# Recognition of a UPF0102 protein by a minibinder

A helix-borne tryptophan stood out on the surface studied here, with strands and loops forming much of the surrounding site. The target was UPF0102 protein H0U01_03800 from Actinomycetota, and its partner was a 69-residue minibinder.

Target sequence: MAGQGQVGRNNNHHLAAVARGRWGEDLVARAYVRAGYRIVARNWRCELGEIDLVAARDDTIVICEVKARRSDRYGPAAAAVTPAKQARLRRLAARWLADTAVSGVTVRFDVAAVTGVQLDIISAAF

Starting binder: MKKLEFKPGDGPLTYEGKIYKGVKIKKYWLFINEDKIFVIPESLLEKYRKNKTIYLDPEKEPDIKVIKQ

Here is the predicted structure of the unmutated complex.
Amino acid sequence: MAGQGQVGRNNNHHLAAVARGRWGEDLVARAYVRAGYRIVARNWRCELGEIDLVAARDDTIVICEVKARRSDRYGPAAAAVTPAKQARLRRLAARWLADTAVSGVTVRFDVAAVTGVQLDIISAAF
Amino acid sequence: MKKLEFKPGDGPLTYEGKIYKGVKIKKYWLFINEDKIFVIPESLLEKYRKNKTIYLDPEKEPDIKVIKQ
């Protein structure tokens, strides 16, 4: 009797959160492709952390942070990234550039706010 | 023995039976798949601009960077 209670429910919440994360990132990636970018990396990790998405077009490398948007928030507040996270993303971008040895490019930091199937990408968010 | 095989441009590039799609960023070509990125400076490719197909050993070309994903 005791072994059936909460296990299925907890797994559903975890799987739903993982599925929402992948779904949101896929939605963002497709939006960049439609805008003429090539996706260079997804969930790129090093000891400093993770970059959700790296996209490229022409002379620009885009580092995109993907966030779940609450439906009751709009505009810049929905795309807000803390100063600490901004600093971490800048260090991550520098590491990615160092690893690839790519130079002479413009680095742009975008934030993508995702609610279900709705998507707002804030270019040059910071 | 193991060589990158590609035509100049955005791809495809073949290596060890796998296909990579290209994107040009500034003076670099990035050939990308799920496993790796090959970063090839455009200046390296100037030597081969008359070739229809380029064959390069990434272990013998220090200017080619290989990034695992």
């Amino acid at each position: 009797m005791a072994g059936q209670g909460q296990v299925g429910r907890n797994n559903n919440h975890h799987l739903a959160a993982v599925a929402r994360g992948r779904w949101g990132e896929d939605l963002v990636a497709r939006a960049y492709v439609r805008a003429g970018y090539r996706i260079v990396a997804r969930n790129w990790r090093c000891e400093l952390g993770e970059i959700d998405l790296v996209a490229a077009r022409d002379d620009t490398i885009v580092i995109c942070e993907v966030k779940a948007r609450r439906s009751d928030r709009y505009g810049p507040a929905a795309a807000a990234v803390t100063p600490a996270k901004q600093a971490r993303l800048r260090r991550l971008a520098a590491r990615w550039l160092a690893d690839t040895a790519v130079s002479g490019v413009t680095v742009r930091f975008d934030v993508a706010a995702v609610t279900g199937v709705q998507l707002d990408i804030i270019s040059a968010a910071f | 023995m193991k060589k990158l095989e590609f035509k100049p441009g955005d791809g495809p590039l073949t290596y060890e039976g796998k296909i990579y799609k290209g994107v040009k960023i500034k003076k670099y070509w990035l050939f990308i798949n799920e496993d790796k990125i090959f970063v090839i400076p455009e200046s390296l490719l100037e030597k081969y601009r008359k070739n229809k197909t380029i064959y390069l050993d990434p272990e013998k070309e220090p200017d080619i960077k290989v990034i695992k994903q």

All structures and outcomes were computed, and no affinity was measured. Each swap was made on the running best and carried forward only if it improved the prediction.

## Trial 1: I32T

Binder Ile32, on strand 4, rested against target Val40. Predicted binding after I32T was better than that of the start, and the swap was kept. Threonine preserved that contact and hydrogen-bonded to the target's Ile39 backbone, suggesting that a compact polar group suited this strand. Elsewhere, binder Ile25, Leu30 and Ile37 gained contacts with target Asp58, Val40 and Trp96, respectively.

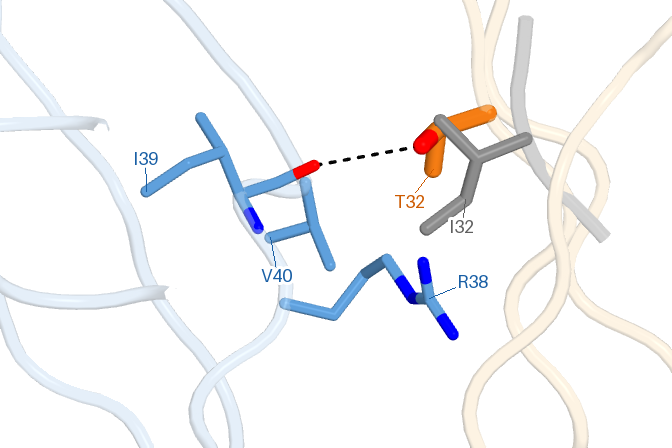
I32T, with the old side chain gray, the new one orange, and target Arg38, Ile39 and Val40 blue. Only one of the repeated predictions is pictured each time, with dashes for its possible hydrogen bonds; the text follows the consensus of the predictions, so the two can differ.

## Trial 2: V39S

The binder was altered by V39S on strand 5, where valine had touched target Thr100. Its modelled grip tightened greatly, and Ser39 joined Thr32 in the running best. Serine still touched Thr100 and also hydrogen-bonded to its backbone, probably because a small hydroxyl could approach closely. Binder Tyr28 and Leu30 gained contacts with target Ala101 and Val102, while binder Lys26 exchanged a backbone bond to target Asp58 for a salt bridge with Asp59.

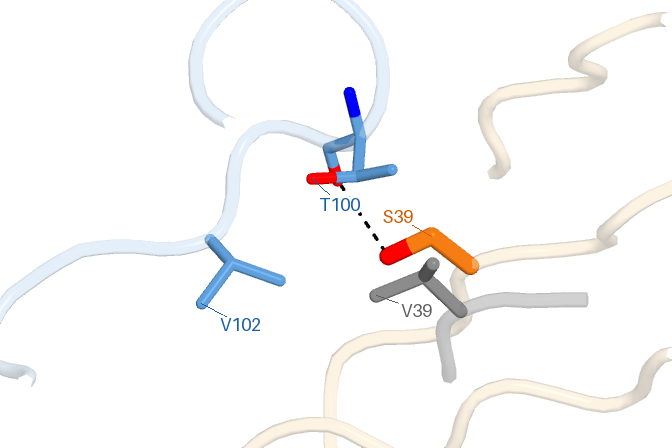
V39S beside target Thr100 and Val102.

## Trial 3: K68R

Binder Lys68, on strand 7, hydrogen-bonded through its backbone to target Trp44. K68R was predicted to leave the binder about equally potent, so lysine stayed. Arginine only grazed Trp44, and the contacts did not explain why losing the bond mattered so little.

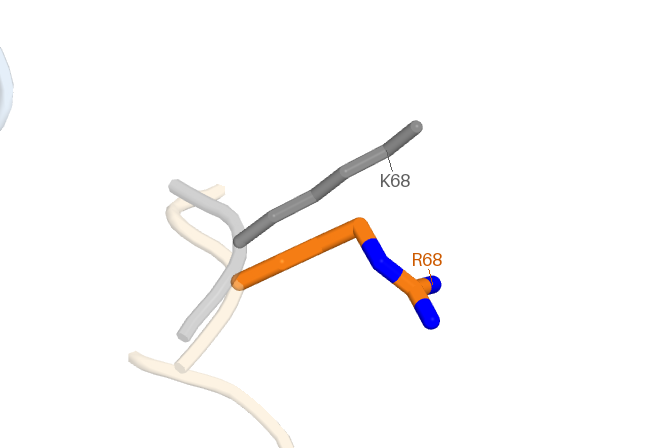
K68R, with no target residue near enough to draw.

## Trial 4: Y28E

Binder Tyr28, on strand 4, lay against target Ala101 and Val102, hydrogen-bonding to Ser103 and the Ala101 backbone. Computed binding after Y28E was far worse than that of the running best. No reliable pose emerged. Glutamate presumably could not replace the ring's broad contact with this partly nonpolar loop.

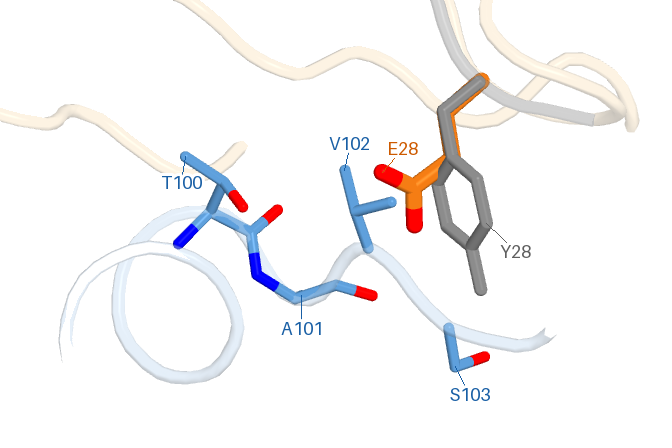
Y28E laid onto the earlier design's pose, beside target Thr100, Ala101, Val102 and Ser103.

## Trial 5: L30Y

L30Y replaced a leucine on binder strand 4 that nestled against target Trp96 and Val102. The predicted grip loosened sharply. The variant could not be placed with confidence, perhaps because a larger, hydroxyl-bearing ring fitted this hydrophobic patch poorly.

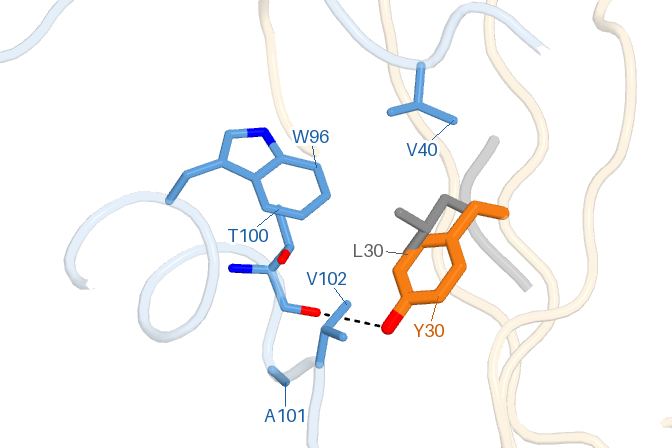
L30Y among target Val40, Trp96, Thr100, Ala101 and Val102.

## Trial 6: L30A

L30A shortened the same leucine, again beside target Trp96 and Val102. The binder was predicted to be less potent than the running best. Alanine merely brushed target Val40, which binder Ile25 now contacted. Together with the tyrosine result, this suggested a space that leucine filled without crowding.

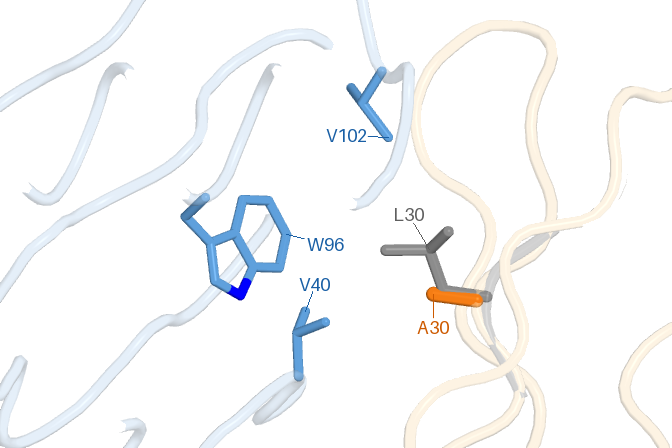
L30A with target Val40, Trp96 and Val102.

## Trial 7: I67K

Binder Ile67, on strand 7, contacted target Trp44, Asp99 and Thr100. Modelled binding after I67K was far worse than that of the running best. Lysine formed a salt bridge with Asp99 but lost the other two partners, and binder Lys26 lost its bridge to target Asp59. The new charge pair apparently could not repay the lost packing.

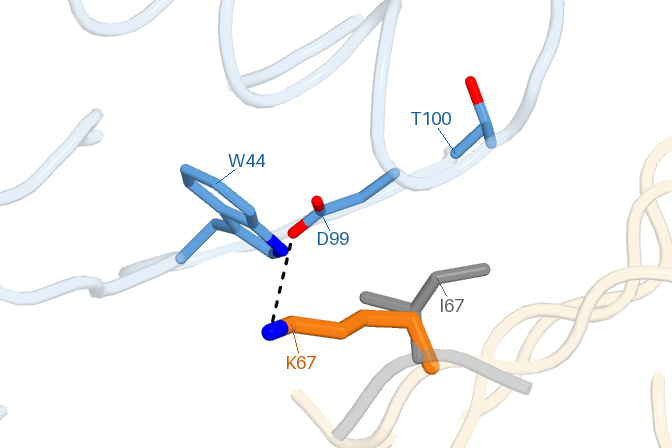
I67K with target Trp44, Asp99 and Thr100.

## Trial 8: I25F

The binder was altered by I25F on strand 3, where isoleucine had met target Ala56 and Ile61. Its computed grip became much looser. No dependable pose was found. Both side chains were hydrophobic, so the ring's size or shape was the likelier cause.

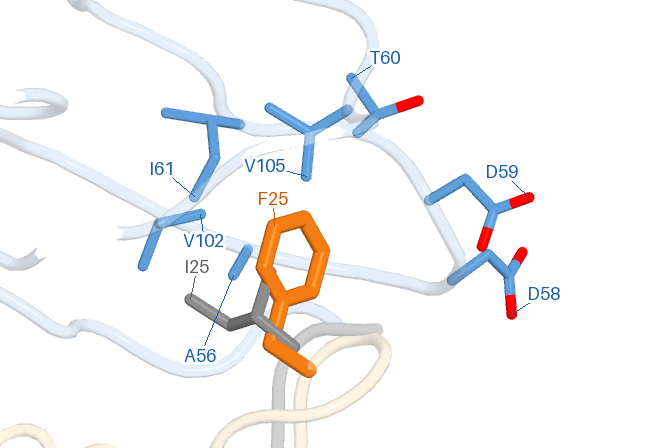
I25F amid target residues including Ala56, Ile61, Val102 and Val105.

## Trial 9: K65Y

Binder Lys65, on strand 7, leaned on target Thr100 and Ala101. K65Y lowered predicted potency relative to the running best. Tyrosine kept only Ala101, while binder Tyr28 lost its packing and hydrogen bond there, and the binder's Lys26 salt bridge disappeared. A flexible chain may have shared this loop with Tyr28 more easily than another ring.

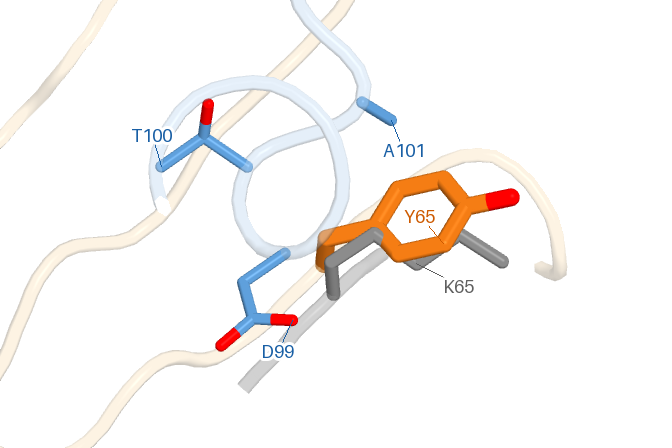
K65Y beside target Asp99, Thr100 and Ala101.

## Trial 10: S39N

Binder Ser39 touched target Thr100 and bonded to its backbone. Predicted binding after S39N fell far below that of the running best. Asparagine hydrogen-bonded to the backbones of both Thr100 and Ala101, but binder Tyr28 lost Ala101 and binder Lys65 lost Thr100. The larger amide seemed to bond at its neighbours' expense.

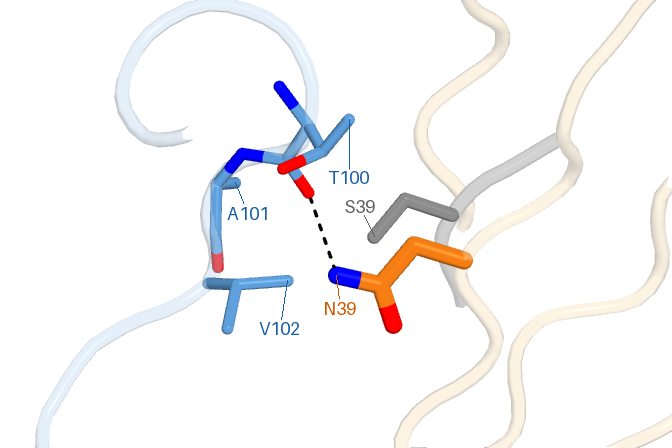
S39N with target Thr100, Ala101 and Val102.

## Trial 11: S39L

S39L put leucine in place of the same serine against target Thr100. The modelled grip slackened severely. No trustworthy pose resulted, but the comparison with valine and asparagine suggested that this position needed both small size and polarity.

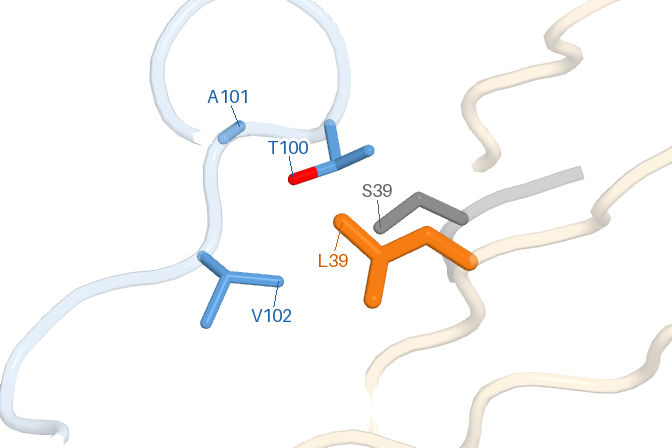
S39L with target Thr100, Ala101 and Val102.

## Trial 12: T32Q

In the running best, binder Thr32 touched target Val40, although its earlier bond to target Ile39 was absent. T32Q was predicted to make the binder less potent. Glutamine retained Val40 and bonded to the Ile39 backbone, so contacts alone did not explain the decline. Ordering a longer, flexible chain may have been costly.

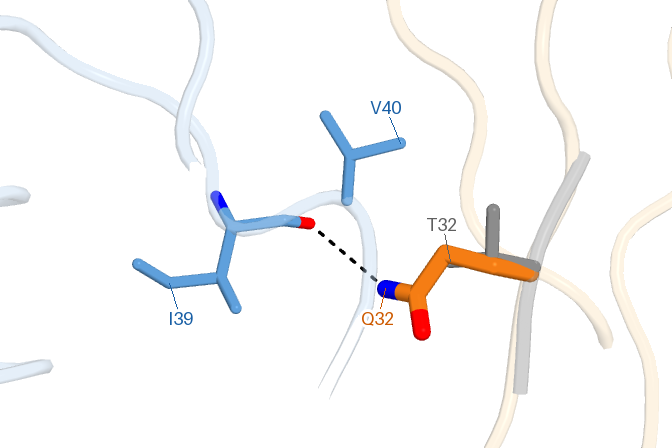
T32Q beside target Ile39 and Val40.

## Trial 13: T32W

T32W replaced the same threonine at target Val40. Computed binding was worse than that of the running best. Tryptophan spread across target Arg38, Ile39 and Val40 and bonded to the Ile39 backbone, but binder Leu30 lost target Val102. Its bulk may have disturbed the neighbouring fit.

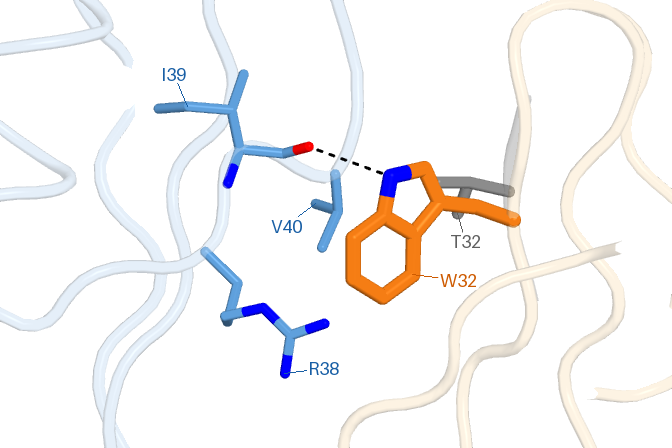
T32W with target Arg38, Ile39 and Val40.

## Trial 14: I37F

The binder was altered by I37F on strand 5, where isoleucine had rested on target Trp96. Its predicted grip weakened greatly. Phenylalanine reached target Val40, Trp96 and Thr100, but binder Leu30 lost Trp96 and Val102, and binder Ser39 lost its packing against Thr100. The ring probably crowded out better-placed neighbours.

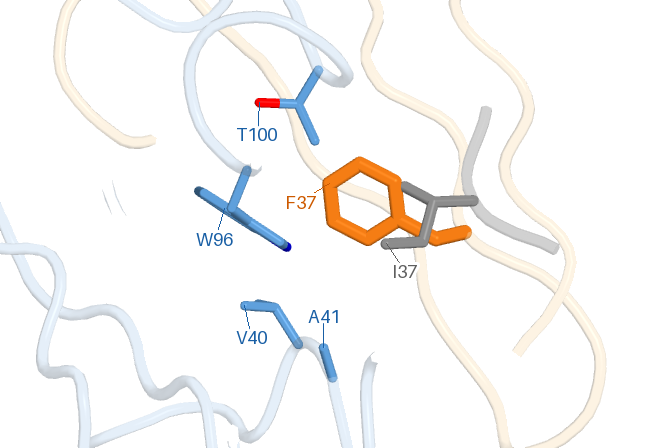
I37F among target Val40, Ala41, Trp96 and Thr100.

## Trial 15: K68L

K68L replaced the binder lysine whose backbone bonded to target Trp44. Modelled potency fell below that of the running best. Leucine scarcely reached Trp44, but the same had been true of arginine. Contacts therefore left the difference unexplained, although positive charge or polarity may have mattered.

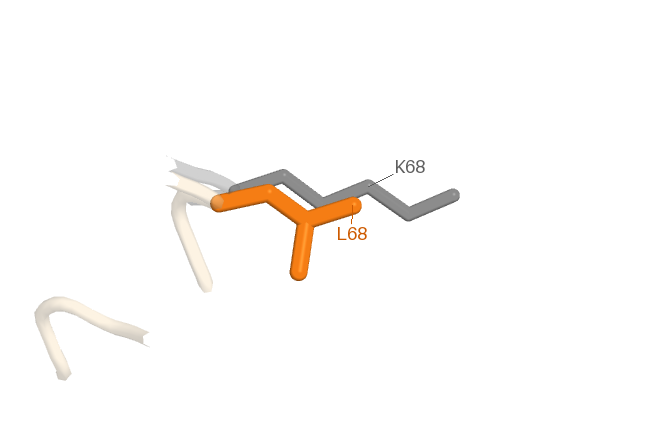
K68L, with no target residue within drawing distance.

## Trial 16: G22P

Binder Gly22, on strand 3, hydrogen-bonded through its backbone to target Arg38. Predicted binding after G22P was better than that of the running best, and the swap was kept. Proline retained the bond, while binder Ile25 lost target Ala56. No added contact accounted for the gain, but proline may have stiffened the backbone in a suitable shape.

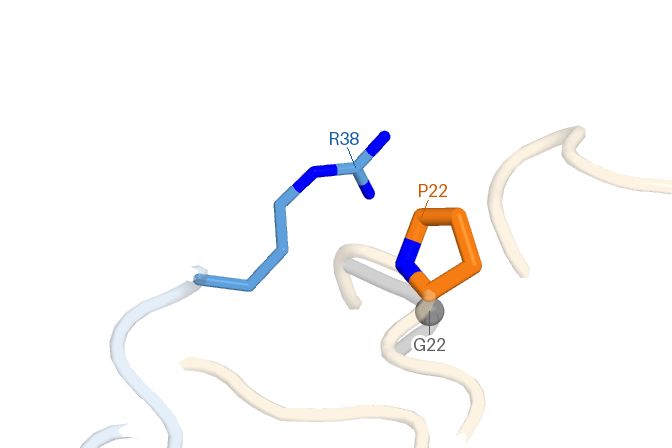
G22P beside target Arg38.

## The design carrying G22P, I32T and V39S

The overall best combined these swaps. It had a confidently modelled interface and was predicted to bind far better than the start.

Final binder: MKKLEFKPGDGPLTYEGKIYKPVKIKKYWLFTNEDKIFSIPESLLEKYRKNKTIYLDPEKEPDIKVIKQ

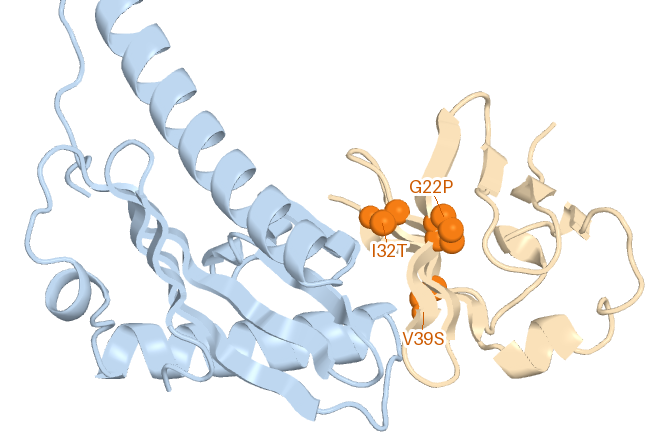
The final complex, with the target pale blue, the binder pale orange, and side chains differing from the start as orange spheres.

## What this target asked of a binder

The predictions favored medium-sized aliphatic side chains at the hydrophobic contacts: binder Leu30 and Ile37 against target Trp96, Ile25 against target Ile61 and Val105, and Ile67 against target Trp44 and Thr100. They also favored the binder's aromatic Tyr28 along the target loop from Ala101 to Ser103, with flexible Lys65 nearby.

Where the binder met target backbone, small hydroxyl-bearing residues fared best, namely Thr32 and Ser39. Proline was preferred to glycine at binder position 22, and a positive residue to leucine at 68.

The changes to avoid, on these predictions, were rings at binder positions 25, 30, 32, 37 and 65, truncation at 30, charged replacements at 28 and 67, and larger or nonpolar chains at 32 and 39. An added hydrogen bond or salt bridge generally did not compensate for disturbed packing.